Substitutions in a nanobody against an Actinomycetes homeodomain-like protein

The target was a homeodomain-like domain-containing protein from Actinomycetes.

Target sequence: MPNPKLPELVLSNDEAGVLRGWMRRRKTAQALALRARIVLRCAEGGSNSEIAAELGVQRATVAKWRSRFVVDRLDGLLDGASRAAAHDLR

Starting nanobody, numbered sequentially along the chain: QVKLQQSGGGLVQPGGSLRLSCAASESISSFLNAGWYRQAPGNQRELVATIRYDGRTDYADSVKGRFTISRDNAKNTVYLQMNNLEPGDTAVYYCNLGFPEGVSSSDEYWGQGTQVTVSS

Predicted structure:
């Protein structure tokens, strides 16, 4: 049976904790909070189209952030400059 | 605002040990990075140790093998265990909880500082 959809996204407990924290904090940038919501929702299952409809965003937006998370996990959700700054703390 | 309360500093002889604590007023699980910095008089503040949300650690060369950073998310606390202390470790130590740039506004949170003095 072919698998036409992206693989199921699995979160660690630590990752889920960070994502939920970002959504709860008043000071989290709105774009980052949306990315966190997308990833958390992807972990519950469903197609990119279904998730996009639920969240009021384009399917391409869901696909982008799902893919970024698969590749780079939480760091993939940051902007490029922010990712560079985070690595300086390593 | 997240407030960080430090404790555990003091005066100790060379070869001694101290454990610094940094307790946050709210959950630390949303922060990607926590760290300890130190500043001796006349010097710039320097990074001592960092710990990421997933437990990865990194240390300044001058403290590797002697210091251990840890965190306890259930207690919202970051620790620095300092062993085999040397006079060169004398400084004010600061804990930090940070969102990486672009994750939130510019709020990084710093503790009030804890003096560590290593002297015979």
């Amino acid at each position: 049976m072919p698998n036409p959809k992206l693989p199921e996204l699995v979160l660690s407990n630590d990752e889920a904790g960070v994502l939920r924290g970002w959504m709860r904090r008043r000071k989290t940038a709105q774009a980052l909070a949306l990315r966190a919501r997308i990833v958390l929702r992807c972990a519950e299952g469903g197609s990119n189209s279904e998730i996009a409809a639920e969240l009021g965003v384009q399917r391409a937006t869901v696909a982008k952030w799902r893919s970024r998370f698969v590749v780079d996990r939480l760091d993939g959700l940051l902007d490029g400059a922010s990712r560079a700054a985070a690595h300086d703390l390593r | 605002q997240v407030k960080l309360q430090q404790s555990g500093g003091g005066l100790v002889q060379p070869g001694g040990s101290l454990r610094l604590s940094c307790a946050a007023s709210e959950s630390i699980s949303s922060f990607l990075n926590a760290g300890w910095y130190r500043q001796a008089p006349g010097n710039q503040r320097e990074l001592v140790a960092t710990i990421r949300y997933d437990g990865r650690t990194d240390y300044a060369d001058s403290v590797k093998g002697r210091f251990t950073i840890s965190r306890d998310n259930a207690k919202n606390t970051v620790y620095l265990q300092m062993n085999n202390l040397e006079p060169g470790d004398t400084a004010v130590y600061y804990c930090n909880l940070g969102f990486p740039e672009g994750v939130s506004s510019s709020d990084e949170y710093w503790g009030q500082g804890t003096q560590v003095t290593v002297s015979s």

However plausible they look, all structures and binding effects here were computed, not measured.

The first step paired Gly98Lys with Pro100Ala in CDR3, and the variant ranked about level with the start. Position 98 made no lasting contact either way, while Ala100 lay against target Trp22, where the proline had only grazed Ser82. The nanobody shifted, with its Phe99 taking over Ser30's contacts to target Gly21 and Trp22, and its Tyr53 reaching Asp14. Gains and losses apparently cancelled, and neither substitution was kept.

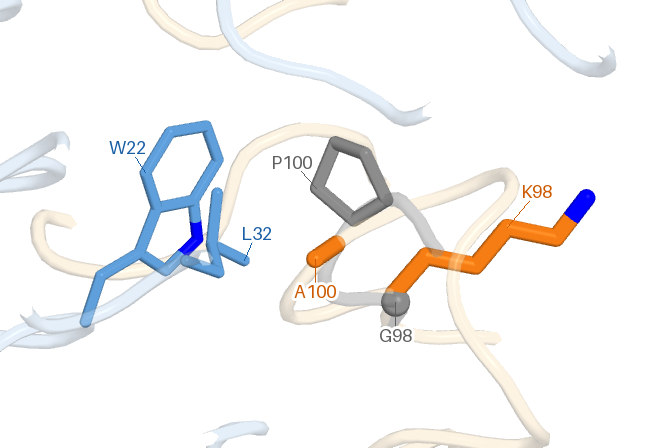
Pro100Ala and Gly98Lys near target Trp22 and Leu32, with old side chains gray, new ones orange and target residues blue. Here and below, any dashes link polar atoms that lie close in one sampled model; a bond that most other predictions lack is treated as absent in the text.

Glu101Asp and Tyr109Arg, both in CDR3, were together predicted to bind more weakly. Glu101 had only brushed target Ser82, but Tyr109 had hydrogen-bonded to target Arg25. The variant had no reliable placement. Putting one arginine beside another may have caused repulsion, though the two changes were not separated.

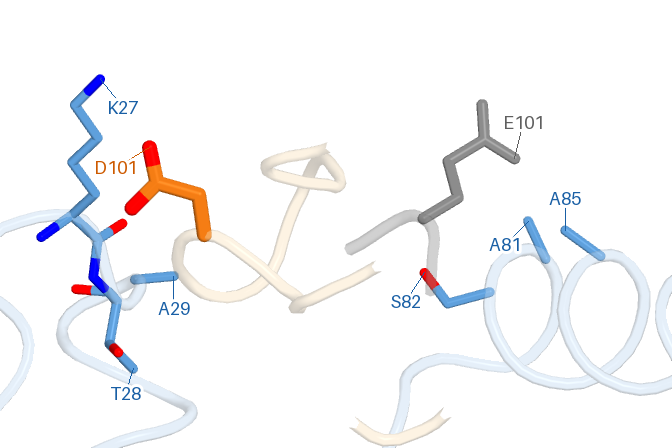
Glu101Asp with target Lys27, Thr28, Ala81 and Ser82.

Ser105Trp in CDR3 left computed binding essentially unchanged. The serine had skimmed target Lys27, whereas the tryptophan rested on Leu78, Ser82 and Ala85 in a shifted pose that also brought binder Val103 against target Asp79. The added contact brought no clear benefit, so the starting design remained the running best.

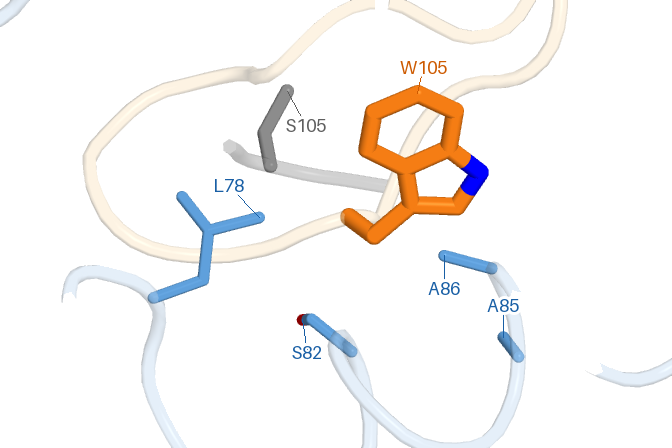
Ser105Trp with target Leu78, Ser82, Ala85 and Ala86.

Ser29Phe in CDR1 with Phe99Arg in CDR3 underperformed in silico. Ser29 had sat at the edge of target Gly17 and Val18, and Phe99 had leaned on target Arg25. No convincing complex emerged. Either crowding at 29 or a positive charge replacing the ring beside Arg25 could have been responsible.

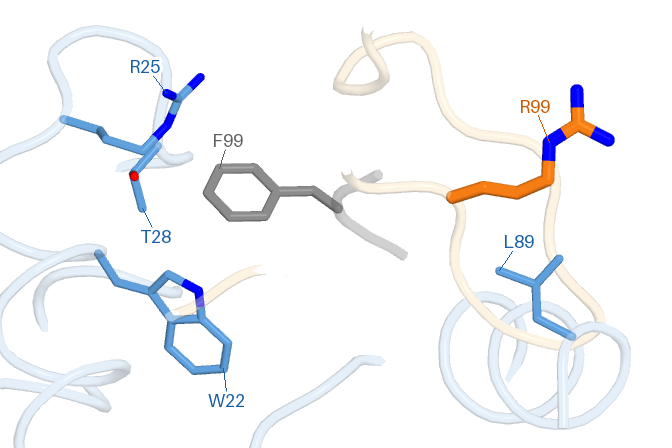
Phe99Arg with target Trp22, Arg25, Thr28 and Leu89.

Computed binding went down with Tyr109Trp in CDR3. The tyrosine had hydrogen-bonded to target Arg25, and with tryptophan the pose became uncertain. Tryptophan is aromatic but bulkier and lacks the hydroxyl. Since the variant carrying Arg109 also ranked lower, this site seemed to suit tyrosine's particular shape and hydrogen bonding.

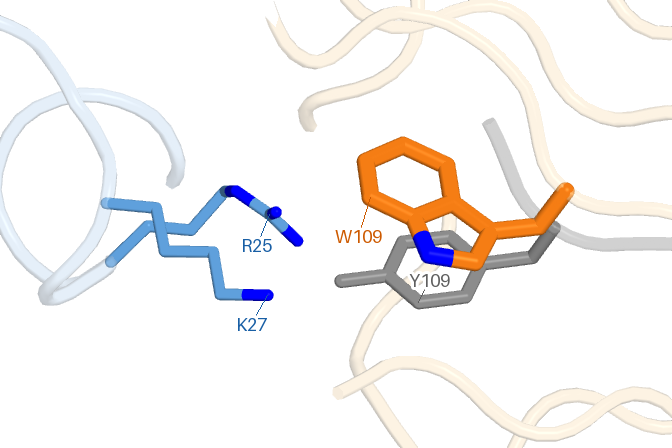
Tyr109Trp with target Arg25 and Lys27.

Tyr53Val in CDR2 ranked lower than the running best. The tyrosine ring had covered target Val18 and Leu74, a hydrophobic patch formed by two helices. Valine is also hydrophobic but was probably too short to span it, and the variant could not be placed with confidence.

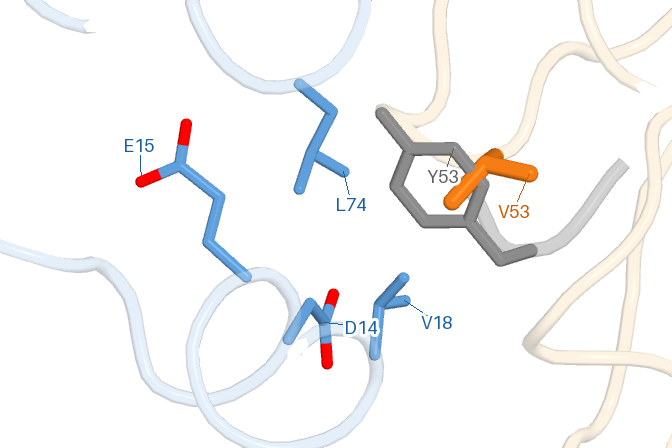
Tyr53Val with target Asp14, Glu15, Val18 and Leu74.

The next step combined Leu32Asn in CDR1 with Ser105Ala in CDR3 and was predicted to bind more weakly. Binder Leu32 had nestled against target Trp22 and Leu78, while Ser105 was peripheral. The model gave no dependable pose. A polar amide on that greasy surface was the likelier cause, although it was not tested alone.

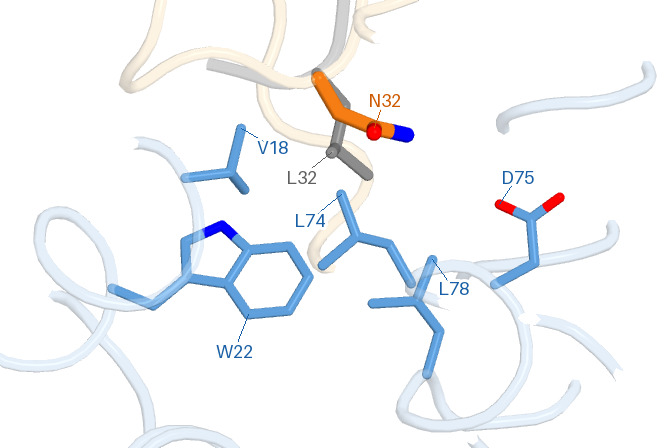
Leu32Asn with target Val18, Trp22, Leu74 and Leu78.

Arg52Gly in CDR2 underperformed in silico. The arginine had formed a salt bridge with target Asp75. Glycine removed the side chain entirely and probably loosened the loop, leaving the docking unresolved.

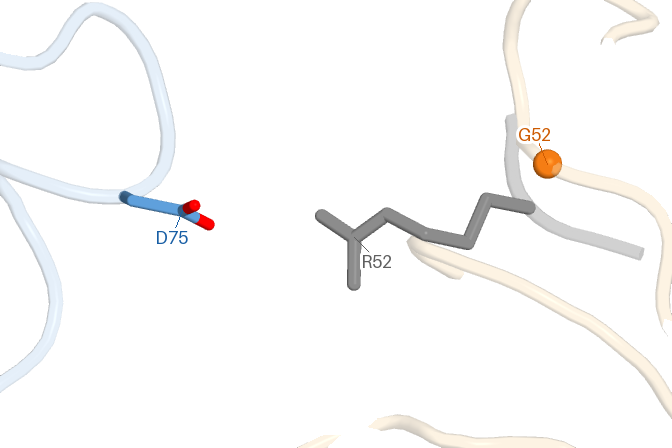
Arg52Gly with target Asp75.

With Arg52Thr, computed binding also fell. Threonine is polar and less flexible than glycine, yet again no trustworthy pose appeared. That pointed to the lost charge and reach toward target Asp75, rather than loop flexibility alone.

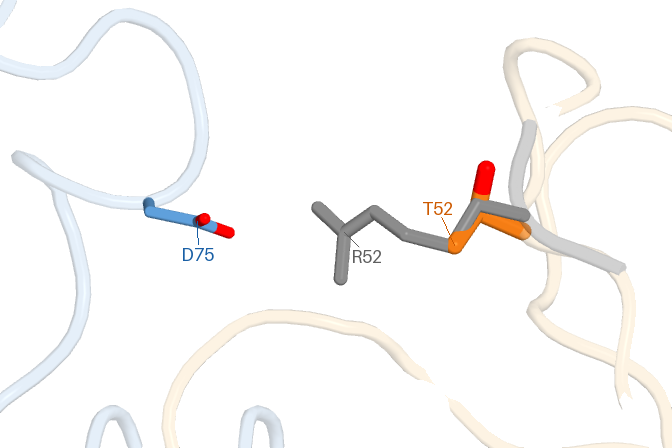
Arg52Thr with target Asp75.

Ala34Met in CDR1 with Asp58Asn in CDR2 was predicted to bind more tightly, and the pair entered the running best. Position 34 had no persistent target contact before or after, and position 58 went from none to a faint touch on target Leu89. These contacts hardly explained the gain. Better packing within the nanobody or removal of a negative charge might have helped, but neither substitution could be credited alone.

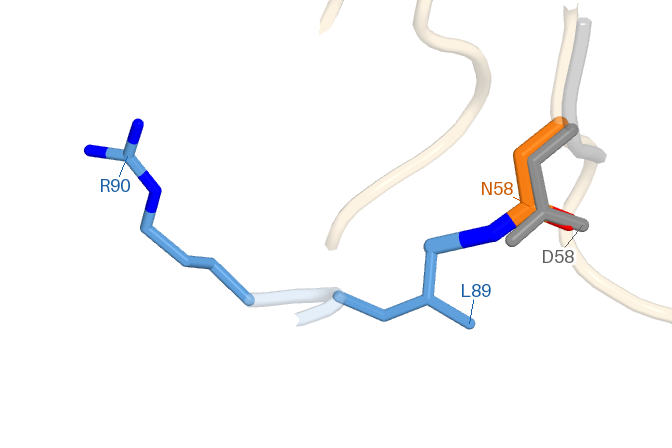
Asp58Asn with target Leu89 and Arg90.

Arg52Tyr in CDR2 and Gly102Trp in CDR3 together ranked far below the new running best. Arg52 had paired with target Asp75, and the Gly102 backbone had hydrogen-bonded to target Ser82. The variant found no settled position. Losing the salt bridge fitted the earlier results at 52, though tryptophan's bulk may have added to the cost.

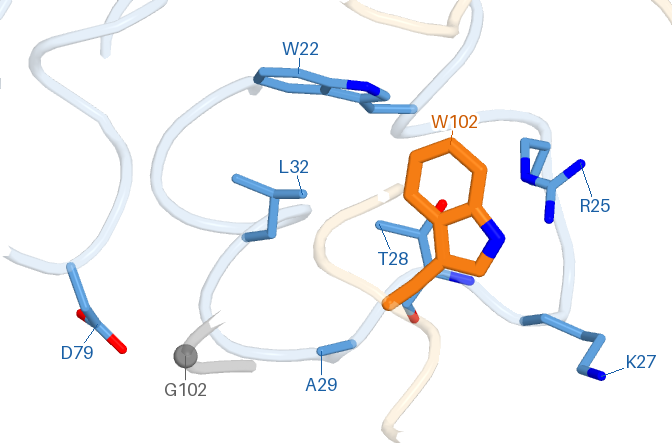
Gly102Trp with target Trp22, Arg25, Lys27 and Asp79.

Ser29Ala in CDR1 with Asp54Gly in CDR2 sent computed binding sharply down. Ser29 had made only glancing contact with target Gly17, Val18 and Arg24, and Asp54 with target Asp14. Such light contacts did not account for the loss of a reliable pose. One or both residues may have helped shape their loops.

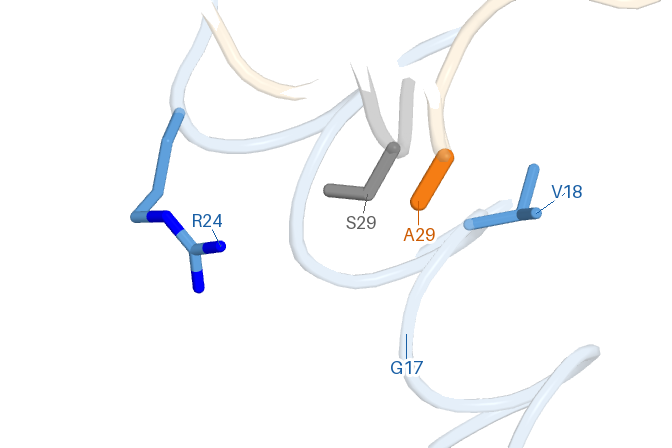
Ser29Ala with target Gly17, Val18 and Arg24.

Pro100His in CDR3 was predicted to bind much more weakly. In the running best the proline sat against target Leu78, and with histidine the placement was unclear. Alanine had been tolerated here, albeit alongside Gly98Lys in the starting design, so histidine's size or polarity seemed a likelier problem than the loss of proline's rigidity.

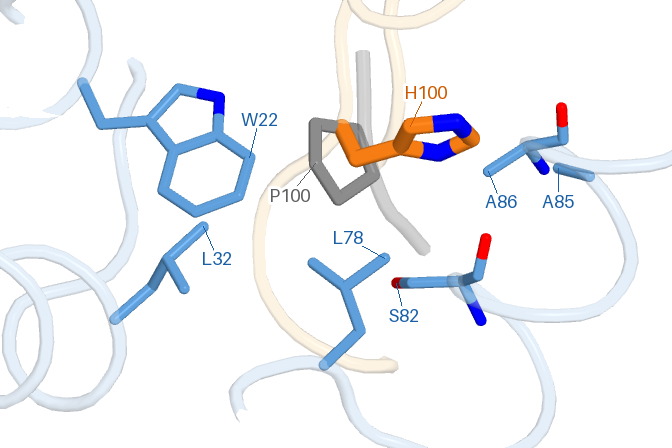
Pro100His with target Trp22, Leu78, Ser82 and Ala86.

Asn33Gly in CDR1 strongly outperformed the running best in silico and was carried forward. The asparagine had just grazed target Ala86, and the glycine made no lasting contact, but the pose moved. Binder Ser30 left target Gly21 and Trp22 to form hydrogen bonds with Arg25, including one through the backbone. Binder Phe31 settled against Arg25 as Phe99 moved off it. Glycine's small size or backbone freedom plausibly let CDR1 close around that arginine.

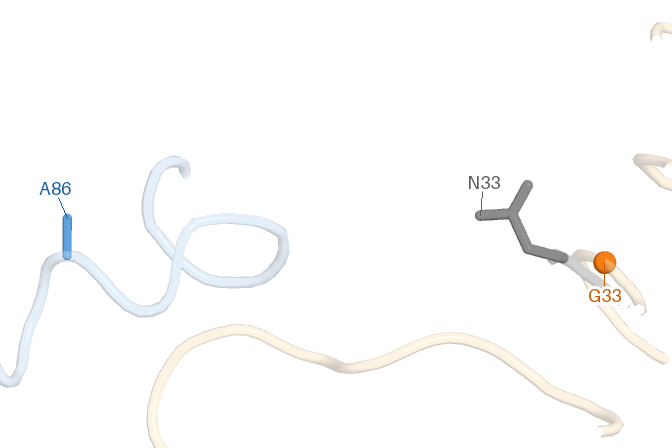
Asn33Gly with target Ala86.

Glu26Pro in CDR1 ranked far lower. The glutamate's salt bridge to target Arg25 disappeared, proline offered no contact in its place, and binder Phe99 slid from target Leu78 to Leu89. The charge pair was probably important, though proline may also have distorted the loop.

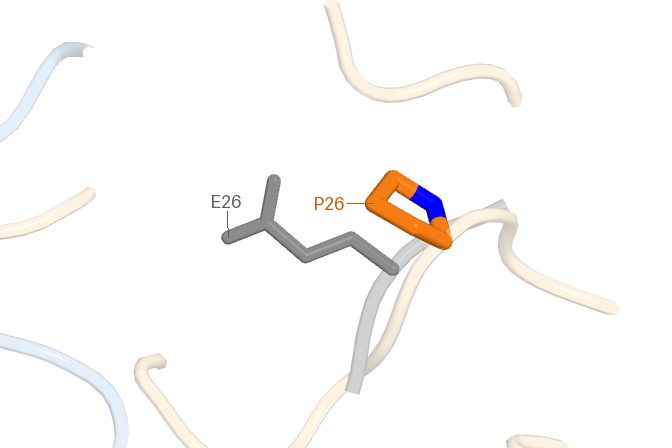
Close-up of Glu26Pro, with no target residue near enough to be drawn.

Computed binding dropped steeply with Tyr53Asp in CDR2. By now the tyrosine lay across target Asp14, Glu15, Val18 and Leu74, and the aspartate variant had no credible pose. Like valine, aspartate lacked the ring's reach, and it would also have brought a negative charge close to two acidic residues.

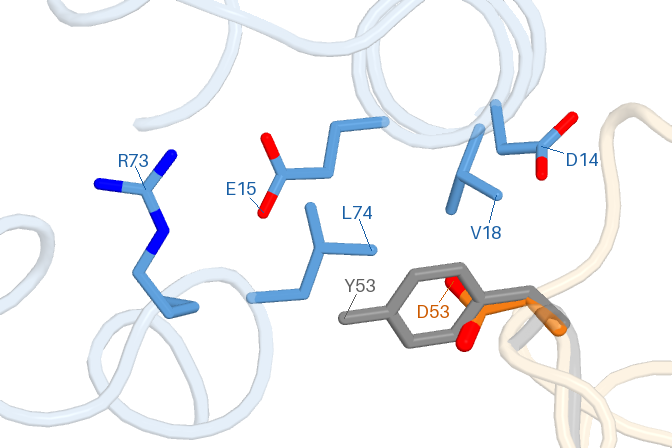
Tyr53Asp with target Asp14, Glu15, Val18 and Leu74.

Gly102His in CDR3 made no real difference to the ranking and was not adopted. In the current pose the glycine had no steady partner. Histidine only brushed target Ala81 and Ser82, while binder Asn58 came to rest on target Leu89. Position 102 appeared to lie at the rim here, with room to spare.

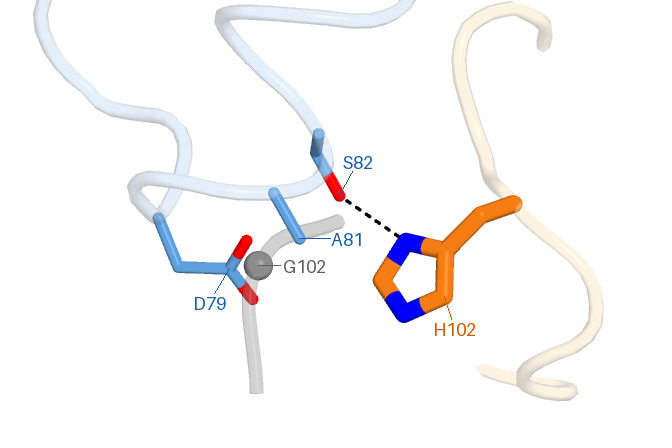
Gly102His with target Asp79, Ala81 and Ser82.

Ser30Tyr in CDR1 plus Tyr53Trp in CDR2 was predicted to bind more weakly. Tyr30 kept the backbone hydrogen bond to target Arg25 and reached Gly17, but lost serine's other hydrogen bond to Arg25. Trp53 still met target Asp14, Glu15 and Leu74 but no longer Val18. Each larger ring gave up a contact, and either loss could have mattered.

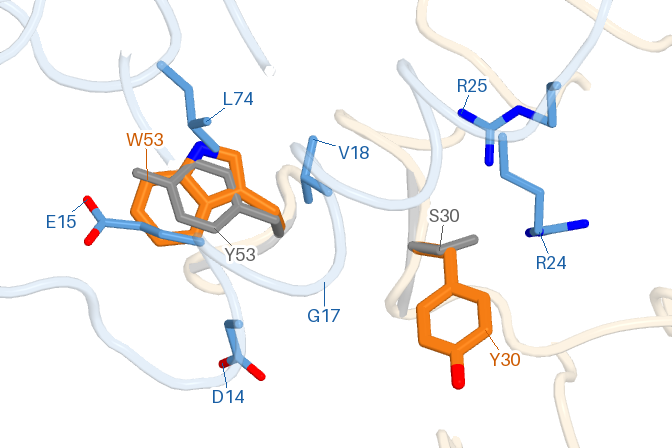
Tyr53Trp and Ser30Tyr with target Asp14, Gly17, Val18, Arg25 and Leu74.

Leu32Phe in CDR1 ranked about even with the running best and was not kept. Phenylalanine preserved leucine's contacts with target Trp22 and Leu74 and added Leu78. Binder Leu47 and Asn58 engaged target Leu89, while Tyr53 lost Glu15. The patch seemed to accept a larger hydrophobic residue without rewarding it.

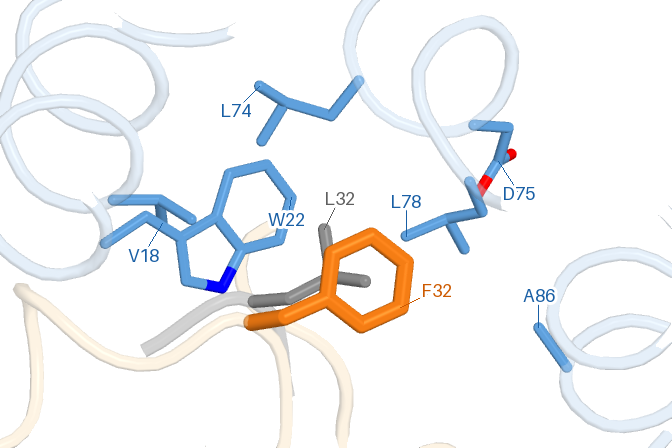
Leu32Phe with target Trp22, Leu74 and Leu78.

The best design overall carried Asn33Gly, Ala34Met and Asp58Asn. It had a confidently modelled interface and was predicted to bind far more tightly than the start.

Final sequence: QVKLQQSGGGLVQPGGSLRLSCAASESISSFLGMGWYRQAPGNQRELVATIRYDGRTNYADSVKGRFTISRDNAKNTVYLQMNNLEPGDTAVYYCNLGFPEGVSSSDEYWGQGTQVTVSS

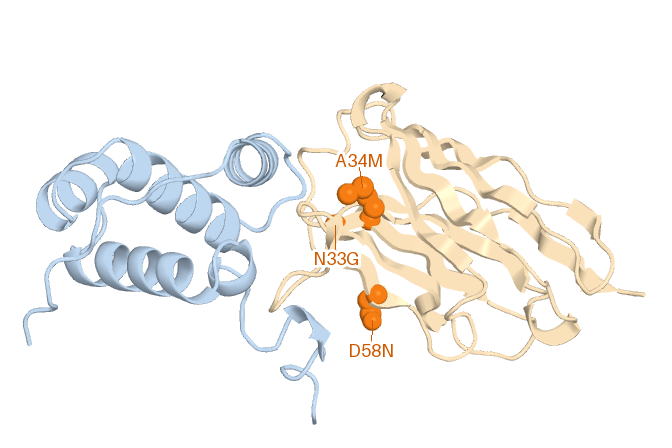
The whole final complex, with the target pale blue, the nanobody pale orange and side chains differing from the start shown as orange spheres.

The predictions favored a binder that surrounded target Arg25, using an acidic residue at 26, a small hydrogen-bonding serine at 30 and aromatic rings at 31 and 109, with tyrosine preferred at 109. In the final model, binder Asp107 added a salt bridge to Arg25 and contact with Trp22, while the Glu108 backbone and Tyr109 held target Lys27. On the hydrophobic surface, they favored leucine or phenylalanine at 32 against target Trp22 and Leu74, and tyrosine at 53 across Val18 and Leu74, with binder Phe99 resting on Leu78. Target Asp75 called for a long, positive side chain at 52. Glycine at 33 and the Met34 and Asn58 pair helped despite little direct contact.

The predictions argued against breaking the salt bridges from 26 or 52, putting a short or acidic residue at 53, and placing histidine at 100 or tryptophan at 109. Less certainly, because they came from paired substitutions, they disfavored a polar residue at 32 and arginine at 99 or 109. Extra bulk at 105, or histidine at 102, brought no predicted gain.